# Designing a minibinder against a Saccharothrix N-acetyltransferase

The target is a RimJ/RimL family protein N-acetyltransferase from Saccharothrix, possibly a single domain of it: MEPVDLKADGFVLDQLTAADAPALLAAVDDDAIGQWLSGYRLPDERAALAFIGYRAWQWAADQRCSWVVRDEDGAIAGEVCLRDLDHHDRNALAVCWTAATHRGRGVAVAALTAALRFGFEEVGLHRVGYRHSVANHASRRVAEKCGFTFEGTLRGAELVHGVHHDLLQWSRLATD

The starting binder has 73 residues: HEMTKEELEYEEEMLEKKIEAAEKVYEKMIKELADSGSKKDKKGKKQFKDFEEFFFELLEDLKEELEEVKKKK

Modelled complex:
């Protein structure tokens, strides 16, 4: 599918370009992002360009809807994704992160709210799941503020830096 | 588990669509780099080369996967 730009309470959700590679590197070079999310270790600009190209291909291949979140100055504030798109069962998983420079400003809540609306209204999803480490209290607050319903604890469900983490599992339905 | 003929035909169709999508994304991104003037300086020339290498590797991986599916039919 073709990417669609979104707006979210003073933020723009759009697509990374090659010009963003240095800023993307800087934004993901952060201990908090690396602590909670695998797949965001970008060692150099070549890796950042590959990431940008892969995100664009995933849109076109119907695998992932992804947006870079930008503030009013165009600076990278974070990313939001609907990943693992299942067009048969009409479900996906939400993932988001906020850049260190933009934390505490409601970026993730605003971006995820806009992405959920797109997923239900334009993609036709029935269910969006959301998972985070039990220890990730910021992500718990995002789930609560975005109106997710708690479903339970996934015991030892994710390996991060040699340690298995318990995850909290949340969901939203199109009928909620 | 061994895939049925129908499952292999579906997989072949999906890989062909993924290859087509990769070619379209490559053309779009190369045009964006050219329109920004990236070919005109050393940093832009490196960005252009890095995109070309990435998409070449992606396309070769997808085409190899497609050939493996075709062999199983």
């Amino acid at each position: 599918m073709e990417p669609v730009d979104l707006k979210a309470d003073g933020f723009v959700l759009d697509q990374l370009t090659a010009a963003d590679a240095p800023a993307l590197l800087a934004a993901v070079d952060d201990d908090a992002i690396g602590q909670w999310l695998s797949g965001y270790r970008l060692p150099d600009e070549r890796a950042a360009l590959a990431f940008i190209g892969y995100r664009a291909w995933q849109w076109a291949a119907d695998q992932r809807c992804s947006w870079v979140v930008r503030d009013e100055d165009g600076a990278i504030a974070g990313e939001v994704c609907l990943r693992d798109l299942d067009h048969h069962d009409r479900n996906a998983l939400a993932v988001c992160w906020t850049a260190a420079t933009h934390r505490g400003r409601g970026v993730a809540v605003a971006a995820l709210t806009a992405a959920l609306r797109f997923g239900f209204e334009e993609v036709g999803l029935h269910r969006v799941g959301y998972r985070h480490s039990v220890a990730n209290h910021a992500s718990r607050r995002v789930a609560e503020k975005c109106g997710f319903t708690f479903e339970g604890t996934l015991r030892g469900a994710e390996l991060v830096h040699g340690v298995h983490h318990d995850l909290l599992q949340w969901s939203r339905l199109a009928t909620d | 588990h061994e895939m049925t003929k129908e499952e292999l035909e579906y997989e072949e169709e999906m890989l062909e669509k993924k290859i087509e999508a990769a070619e379209k994304v490559y053309e779009k991104m190369i045009k964006e780099l050219a329109d920004s003037g990236s070919k005109k300086d050393k940093k832009g020339k490196k960005q252009f080369k890095d995109f070309e290498e990435f998409f070449f590797e992606l396309l070769e991986d997808l085409k190899e996967e497609l050939e493996e599916v075709k062999k199983k039919k």

The site is mostly helical, running from E45 to A61 of the target, with A18 nearby. Binder helix 1 brings K18, A21, V25, M29 and L33 to this surface. Helix 2 sets F51, F54, F55, L58 and L62 against it, while Q47, D50 and E53 meet the target's charged E45 and R46.

All structures and binding effects here are model predictions, and experiments might show otherwise. Each design makes substitutions in the current lead, the best binder so far, which is initially the starting sequence.

## 1. A22F

Carrying A22F, the binder is probably much weaker than the current lead. A22, on helix 1, only grazes the target's W57. With phenylalanine there, no reliable complex emerges, perhaps because the ring needs more room than is available.

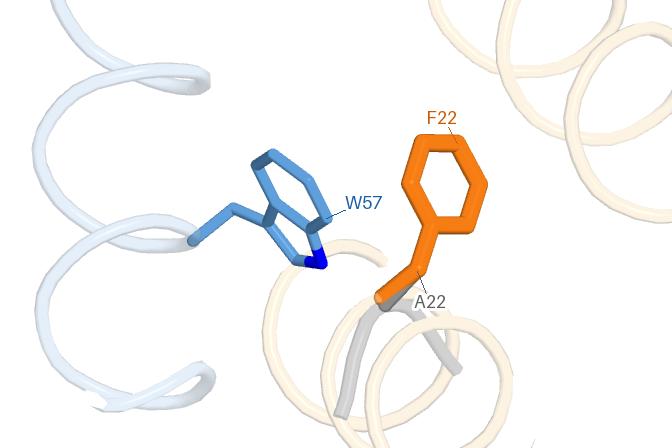
A22F beside the target's W57, with the old side chain gray, the new one orange and target residues blue. Only one of the repeated predictions is pictured each time, with dashes for its possible hydrogen bonds; the text follows the consensus of the predictions, so the two can differ.

## 2. M29R/F55L

With M29R/F55L, predicted binding worsens sharply. M29 lies against the target's I52 and G53, and F55 reaches G53 from the other helix. The altered binder cannot be placed with confidence. Either a charge on a nonpolar patch or the loss of a ring could be responsible.

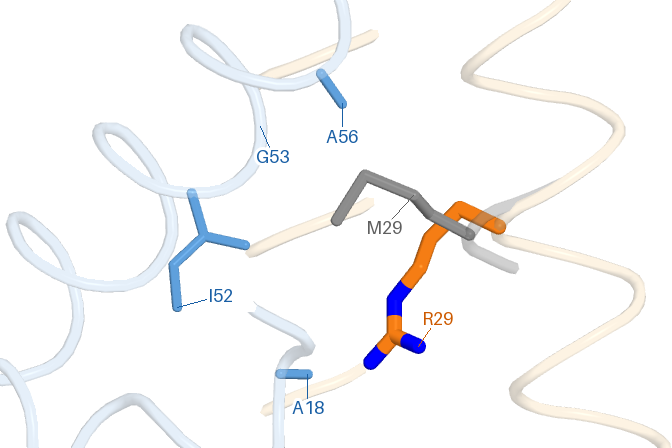
M29R with the target's A18, I52, G53 and A56.

## 3. A22V/F54W

As for A22V/F54W, the binder is expected to bind worse. Valine makes fuller contact with the target's W57 than alanine does, and tryptophan keeps F54's contacts with target A50, G53 and Y54. However, the salt bridge from binder E53 to target R46 disappears. Added bulk may shift the fit, though neither substitution can be singled out.

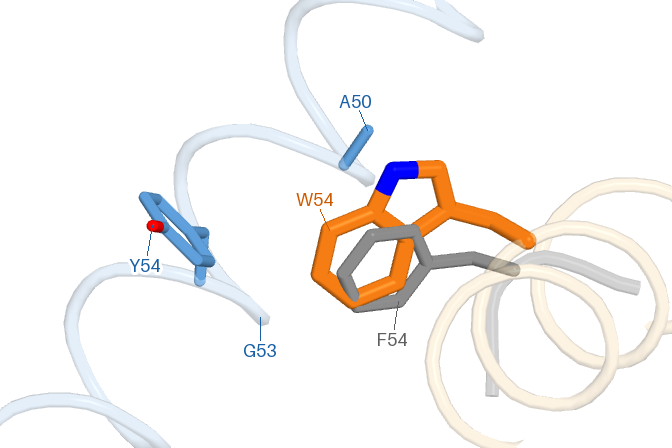
F54W with the target's A50, G53 and Y54.

## 4. E53N/F54S

Carrying E53N/F54S, the binder is probably far weaker, and it has no dependable docked position. Asparagine lacks the charge that E53 pairs with the target's R46, and serine is too small to cover the surface under F54. Either loss could matter.

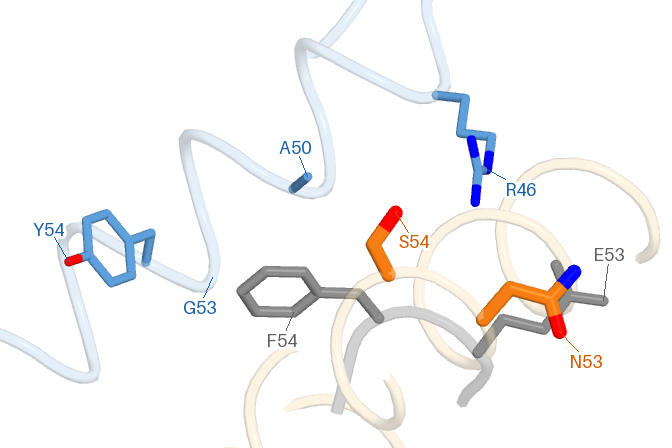
E53N/F54S with the target's R46, A50, G53 and Y54.

## 5. K18V

K18V greatly worsens predicted binding. The binder's K18 rests against target W57 and also makes a hydrogen bond to it involving the backbone. Valine yields no convincing complex, suggesting a need for lysine's long, flexible chain and polar tip.

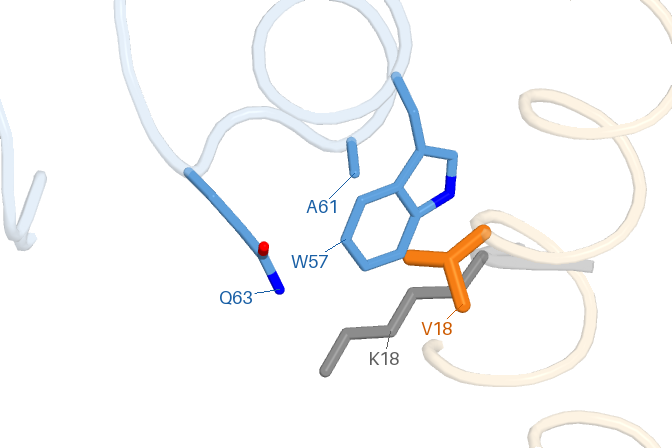
K18V with the target's W57, A61 and Q63.

## 6. F54Y

As for F54Y, the modelled binder ends up binding worse. Tyrosine still meets the target's A50 and Y54 but loses G53, which binder V25 now touches. The added hydroxyl may push the ring out of its close fit.

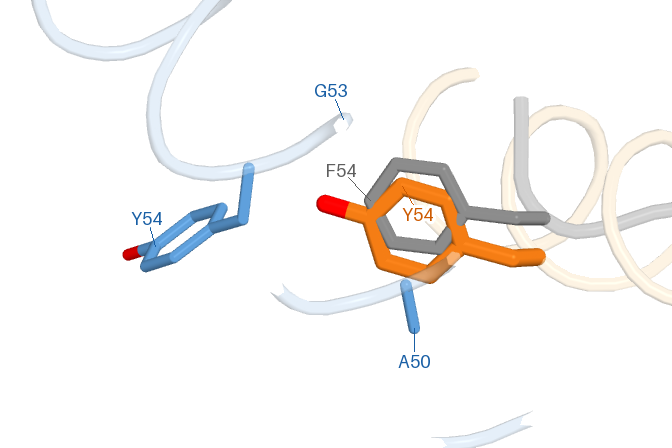
F54Y with the target's A50, G53 and Y54.

## 7. F55A

Carrying F55A, the binder is probably much weaker, with no well-defined placement. F55 covers the target's G53. Glycine has no side chain, so its partner must supply the bulk, and alanine likely leaves a gap.

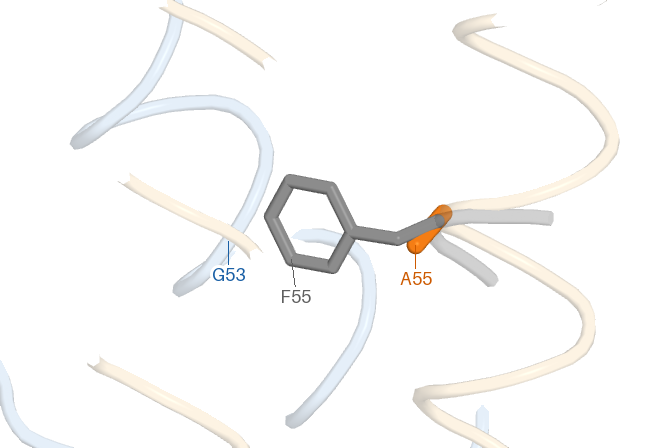
F55A with the target's G53.

## 8. A21D

With A21D, predicted binding falls steeply. The binder's A21 sits against target A60, methyl facing methyl. The aspartate variant fails to dock convincingly, plausibly because a carboxylate would have to shed water in a tight, nonpolar spot.

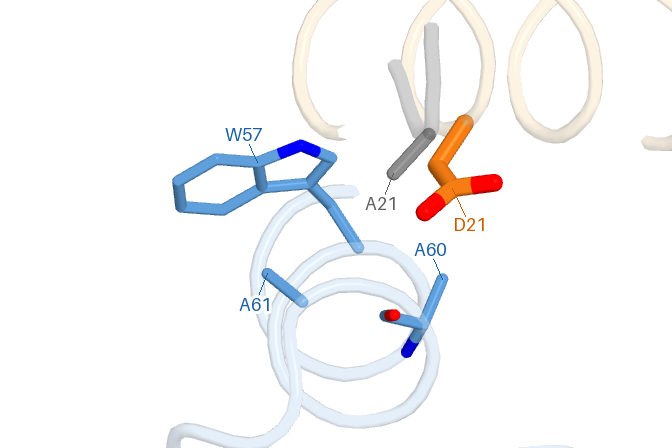
A21D with the target's W57, A60 and A61.

## 9. L58E

As for L58E, the binder is expected to bind far worse, and its position becomes uncertain. L58, on helix 2, lies against the target's W57. A charged glutamate is probably a poor replacement for leucine beside that large, hydrophobic ring.

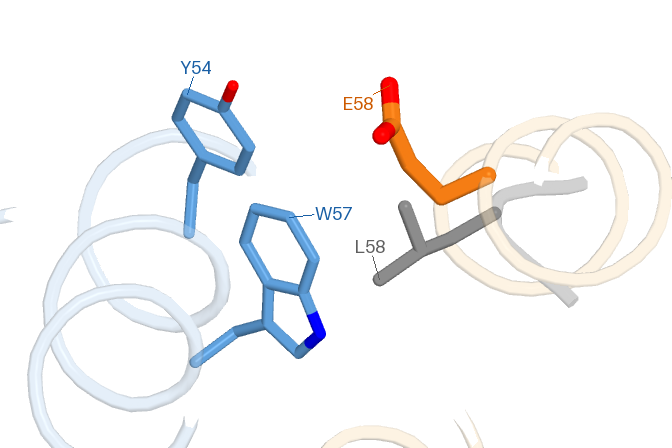
L58E with the target's Y54 and W57.

## 10. F54E

Carrying F54E, the binder is probably much weaker. No trustworthy complex remains once the ring spanning target A50, G53 and Y54 is gone. The target's positive R46 is nearby, but it appears unable to compensate for placing an acid on this patch.

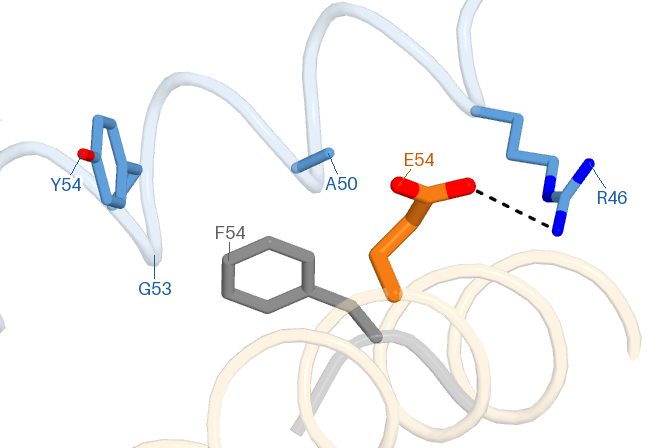
F54E with the target's R46, A50, G53 and Y54.

## 11. K43H

K43H greatly improves predicted binding. K43, on helix 2, only brushes the target's P22 and E45. Histidine both rests against E45 and hydrogen-bonds to it, and binder Q47 gains a hydrogen bond to the backbone of target A18.

Although lysine is the obvious charge partner for glutamate, the compact, less flexible imidazole seems better placed to make a steady contact. This design becomes the current lead, and K43H is carried forward.

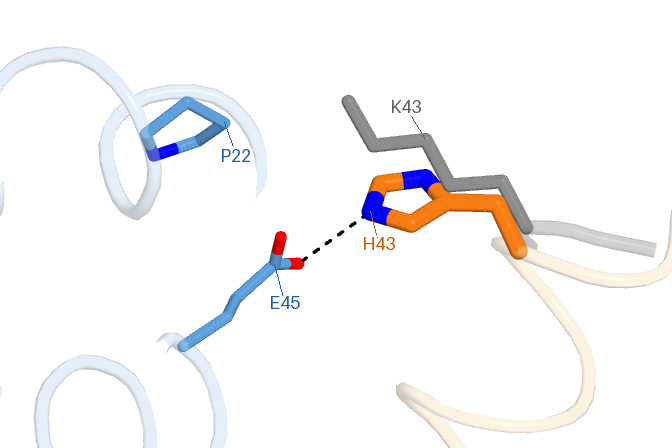
K43H with the target's P22 and E45.

## 12. K18I

As for K18I, the binder is expected to bind far worse than the current lead. Isoleucine, like valine, gives no credible complex in place of the lysine that engages target W57. Both replacements branch close to the backbone and lack a polar tip, so hydrophobicity alone appears insufficient.

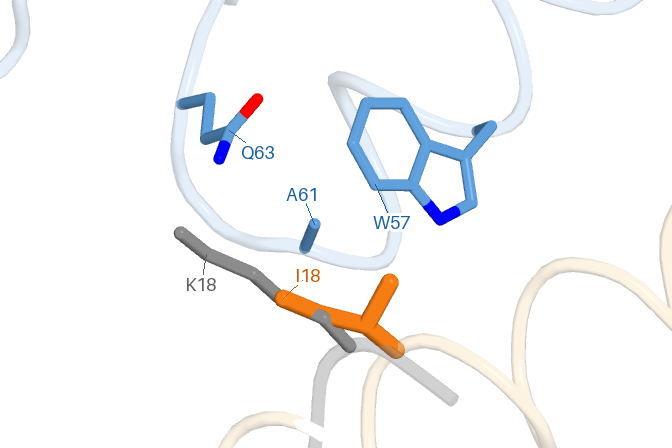
K18I with the target's W57, A61 and Q63.

## 13. S38D/K45Q

Carrying S38D/K45Q, the binder probably binds about as well as the current lead, which is retained. The binder's S38 lies in the loop and its K45 on helix 2. Neither position holds a lasting contact with the target before or after, which may explain the tolerance.

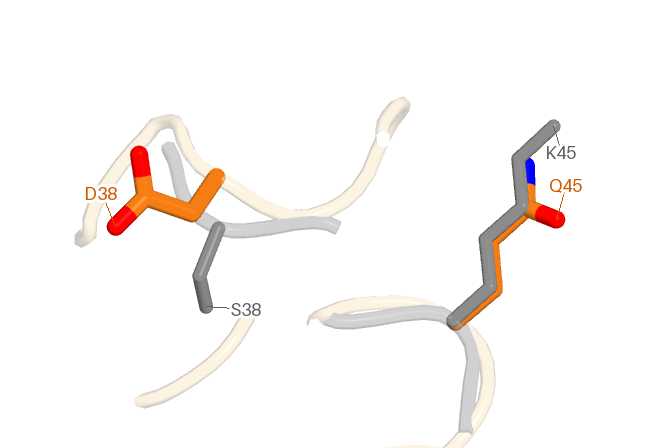
S38D/K45Q, with no target residue close enough to be drawn.

## 14. F55N

With F55N, predicted binding worsens sharply. Asparagine gives up the contact with target G53. Binder Q47 also loses its hydrogen bond to target A18, while binder D50 and F51 part from target L49 and A18, respectively. These wider losses suggest that the large ring helps seat helix 2.

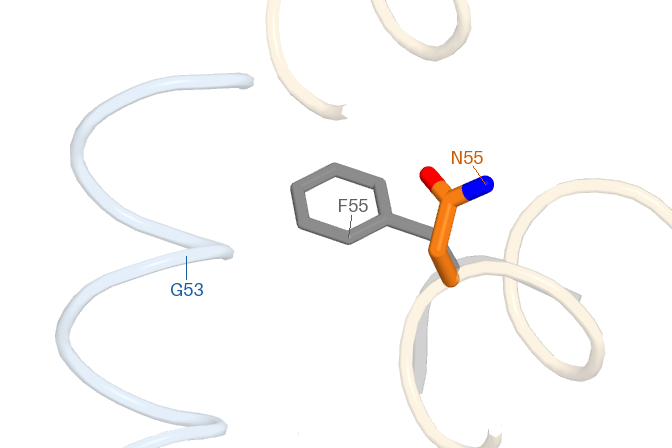
F55N with the target's G53.

## 15. F54Y

As for F54Y, now combined with H43, the binder is expected to bind far worse. Tyrosine again keeps target A50 and Y54 but loses G53. Binder H43, D50 and F51 also stop packing against target E45, L49 and A18, respectively. A small misfit seems to spread along the helix.

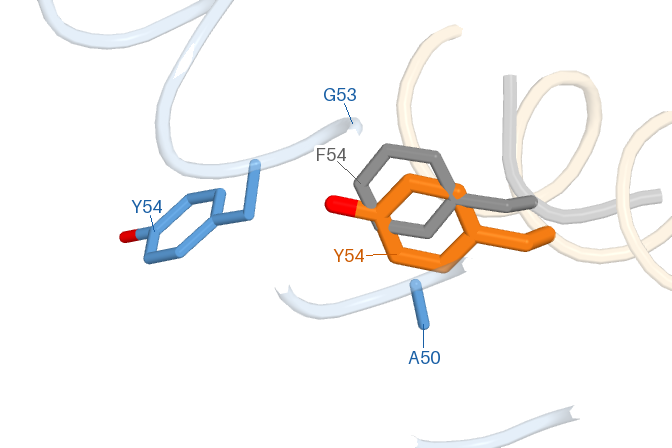
F54Y with the target's A50, G53 and Y54.

## 16. G37N

Carrying G37N, the binder is probably about as strong as the current lead, which stays. Neither residue engages the target steadily from this loop position. Asparagine can adopt some of the backbone shapes typical of glycine, which may help the loop accept it.

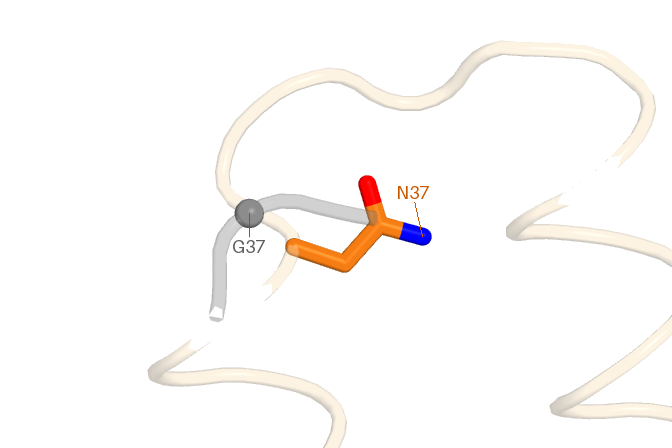
G37N, with no target residue close enough to be drawn.

## 17. K17R

With K17R, predicted binding holds, and the lead is unchanged. The substitution preserves a positive charge on helix 1, and neither side chain makes a persistent target contact, unlike the neighboring K18.

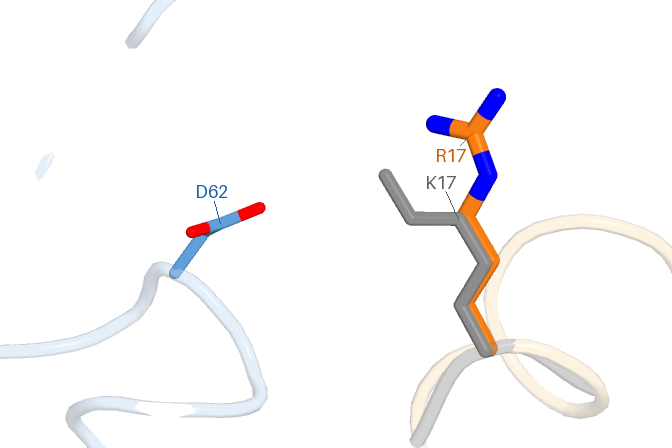
K17R with the target's D62.

## 18. M29L/F51Y

As for M29L/F51Y, the binder is expected to bind better. Leucine only skims the target's G53 and A56, whereas methionine lies against I52 and G53. Tyrosine preserves F51's contacts with target A18 and L49, and binder Q47 loses its hydrogen bond to target E45. These contacts do not explain the gain, and neither substitution can take the credit alone. Both are kept in the new lead.

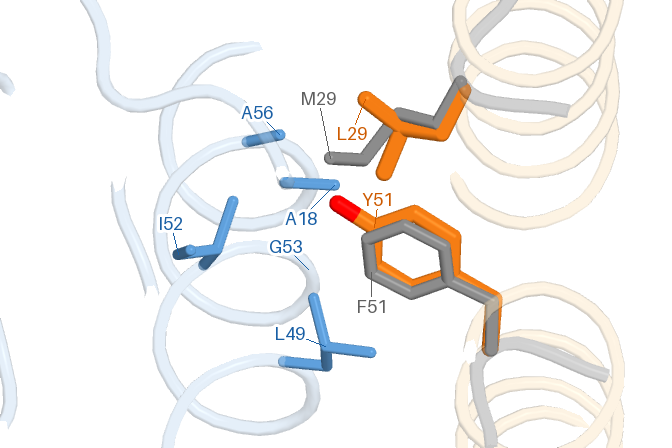
M29L/F51Y with the target's A18, L49, I52, G53 and A56.

## What this target wants from a binder

The best design carries M29L/K43H/F51Y. It has a confidently modelled interface and is predicted to bind far better than the starting binder.

Its sequence is: HEMTKEELEYEEEMLEKKIEAAEKVYEKLIKELADSGSKKDKHGKKQFKDYEEFFFELLEDLKEELEEVKKKK

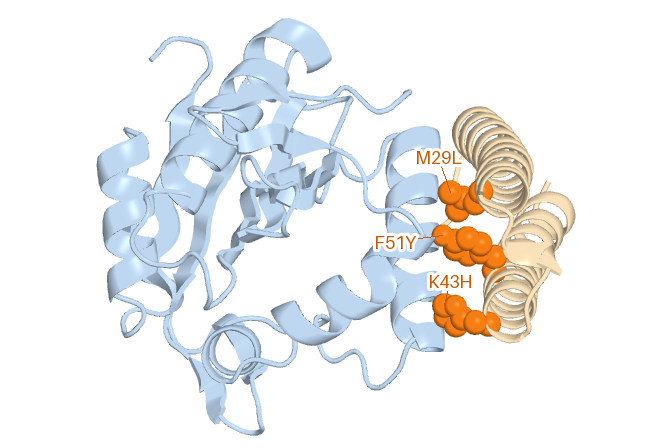
The final complex, with the target pale blue, the binder pale orange and the side chains that differ from the start as orange spheres.

The predictions favor a closely fitted, nonpolar center. Phenylalanines at binder positions 54 and 55 cover the target's G53, with F54 also reaching A50 and Y54. Around the target's W57, they favor a long lysine at binder position 18 and leucine at 58, accompanied by V25 and L62, whose roles are not tested. Binder position 21 suits a small, uncharged alanine opposite target A60.

Toward the other end of the site, the predictions favor histidine at binder position 43 to engage target E45. The best design also keeps E53 paired with target R46 and an aromatic ring at 51 against target A18 and L49. The support for Y51 and L29 applies only to the pair.

The substitutions to avoid, by these predictions, are acids at binder positions 21, 54 and 58, valine or isoleucine at 18, a bulky ring at 22, small or polar residues at 55, and even tyrosine at 54. Positions 17, 37, 38 and 45 of the binder tolerate the substitutions tried but offer no clear predicted gain.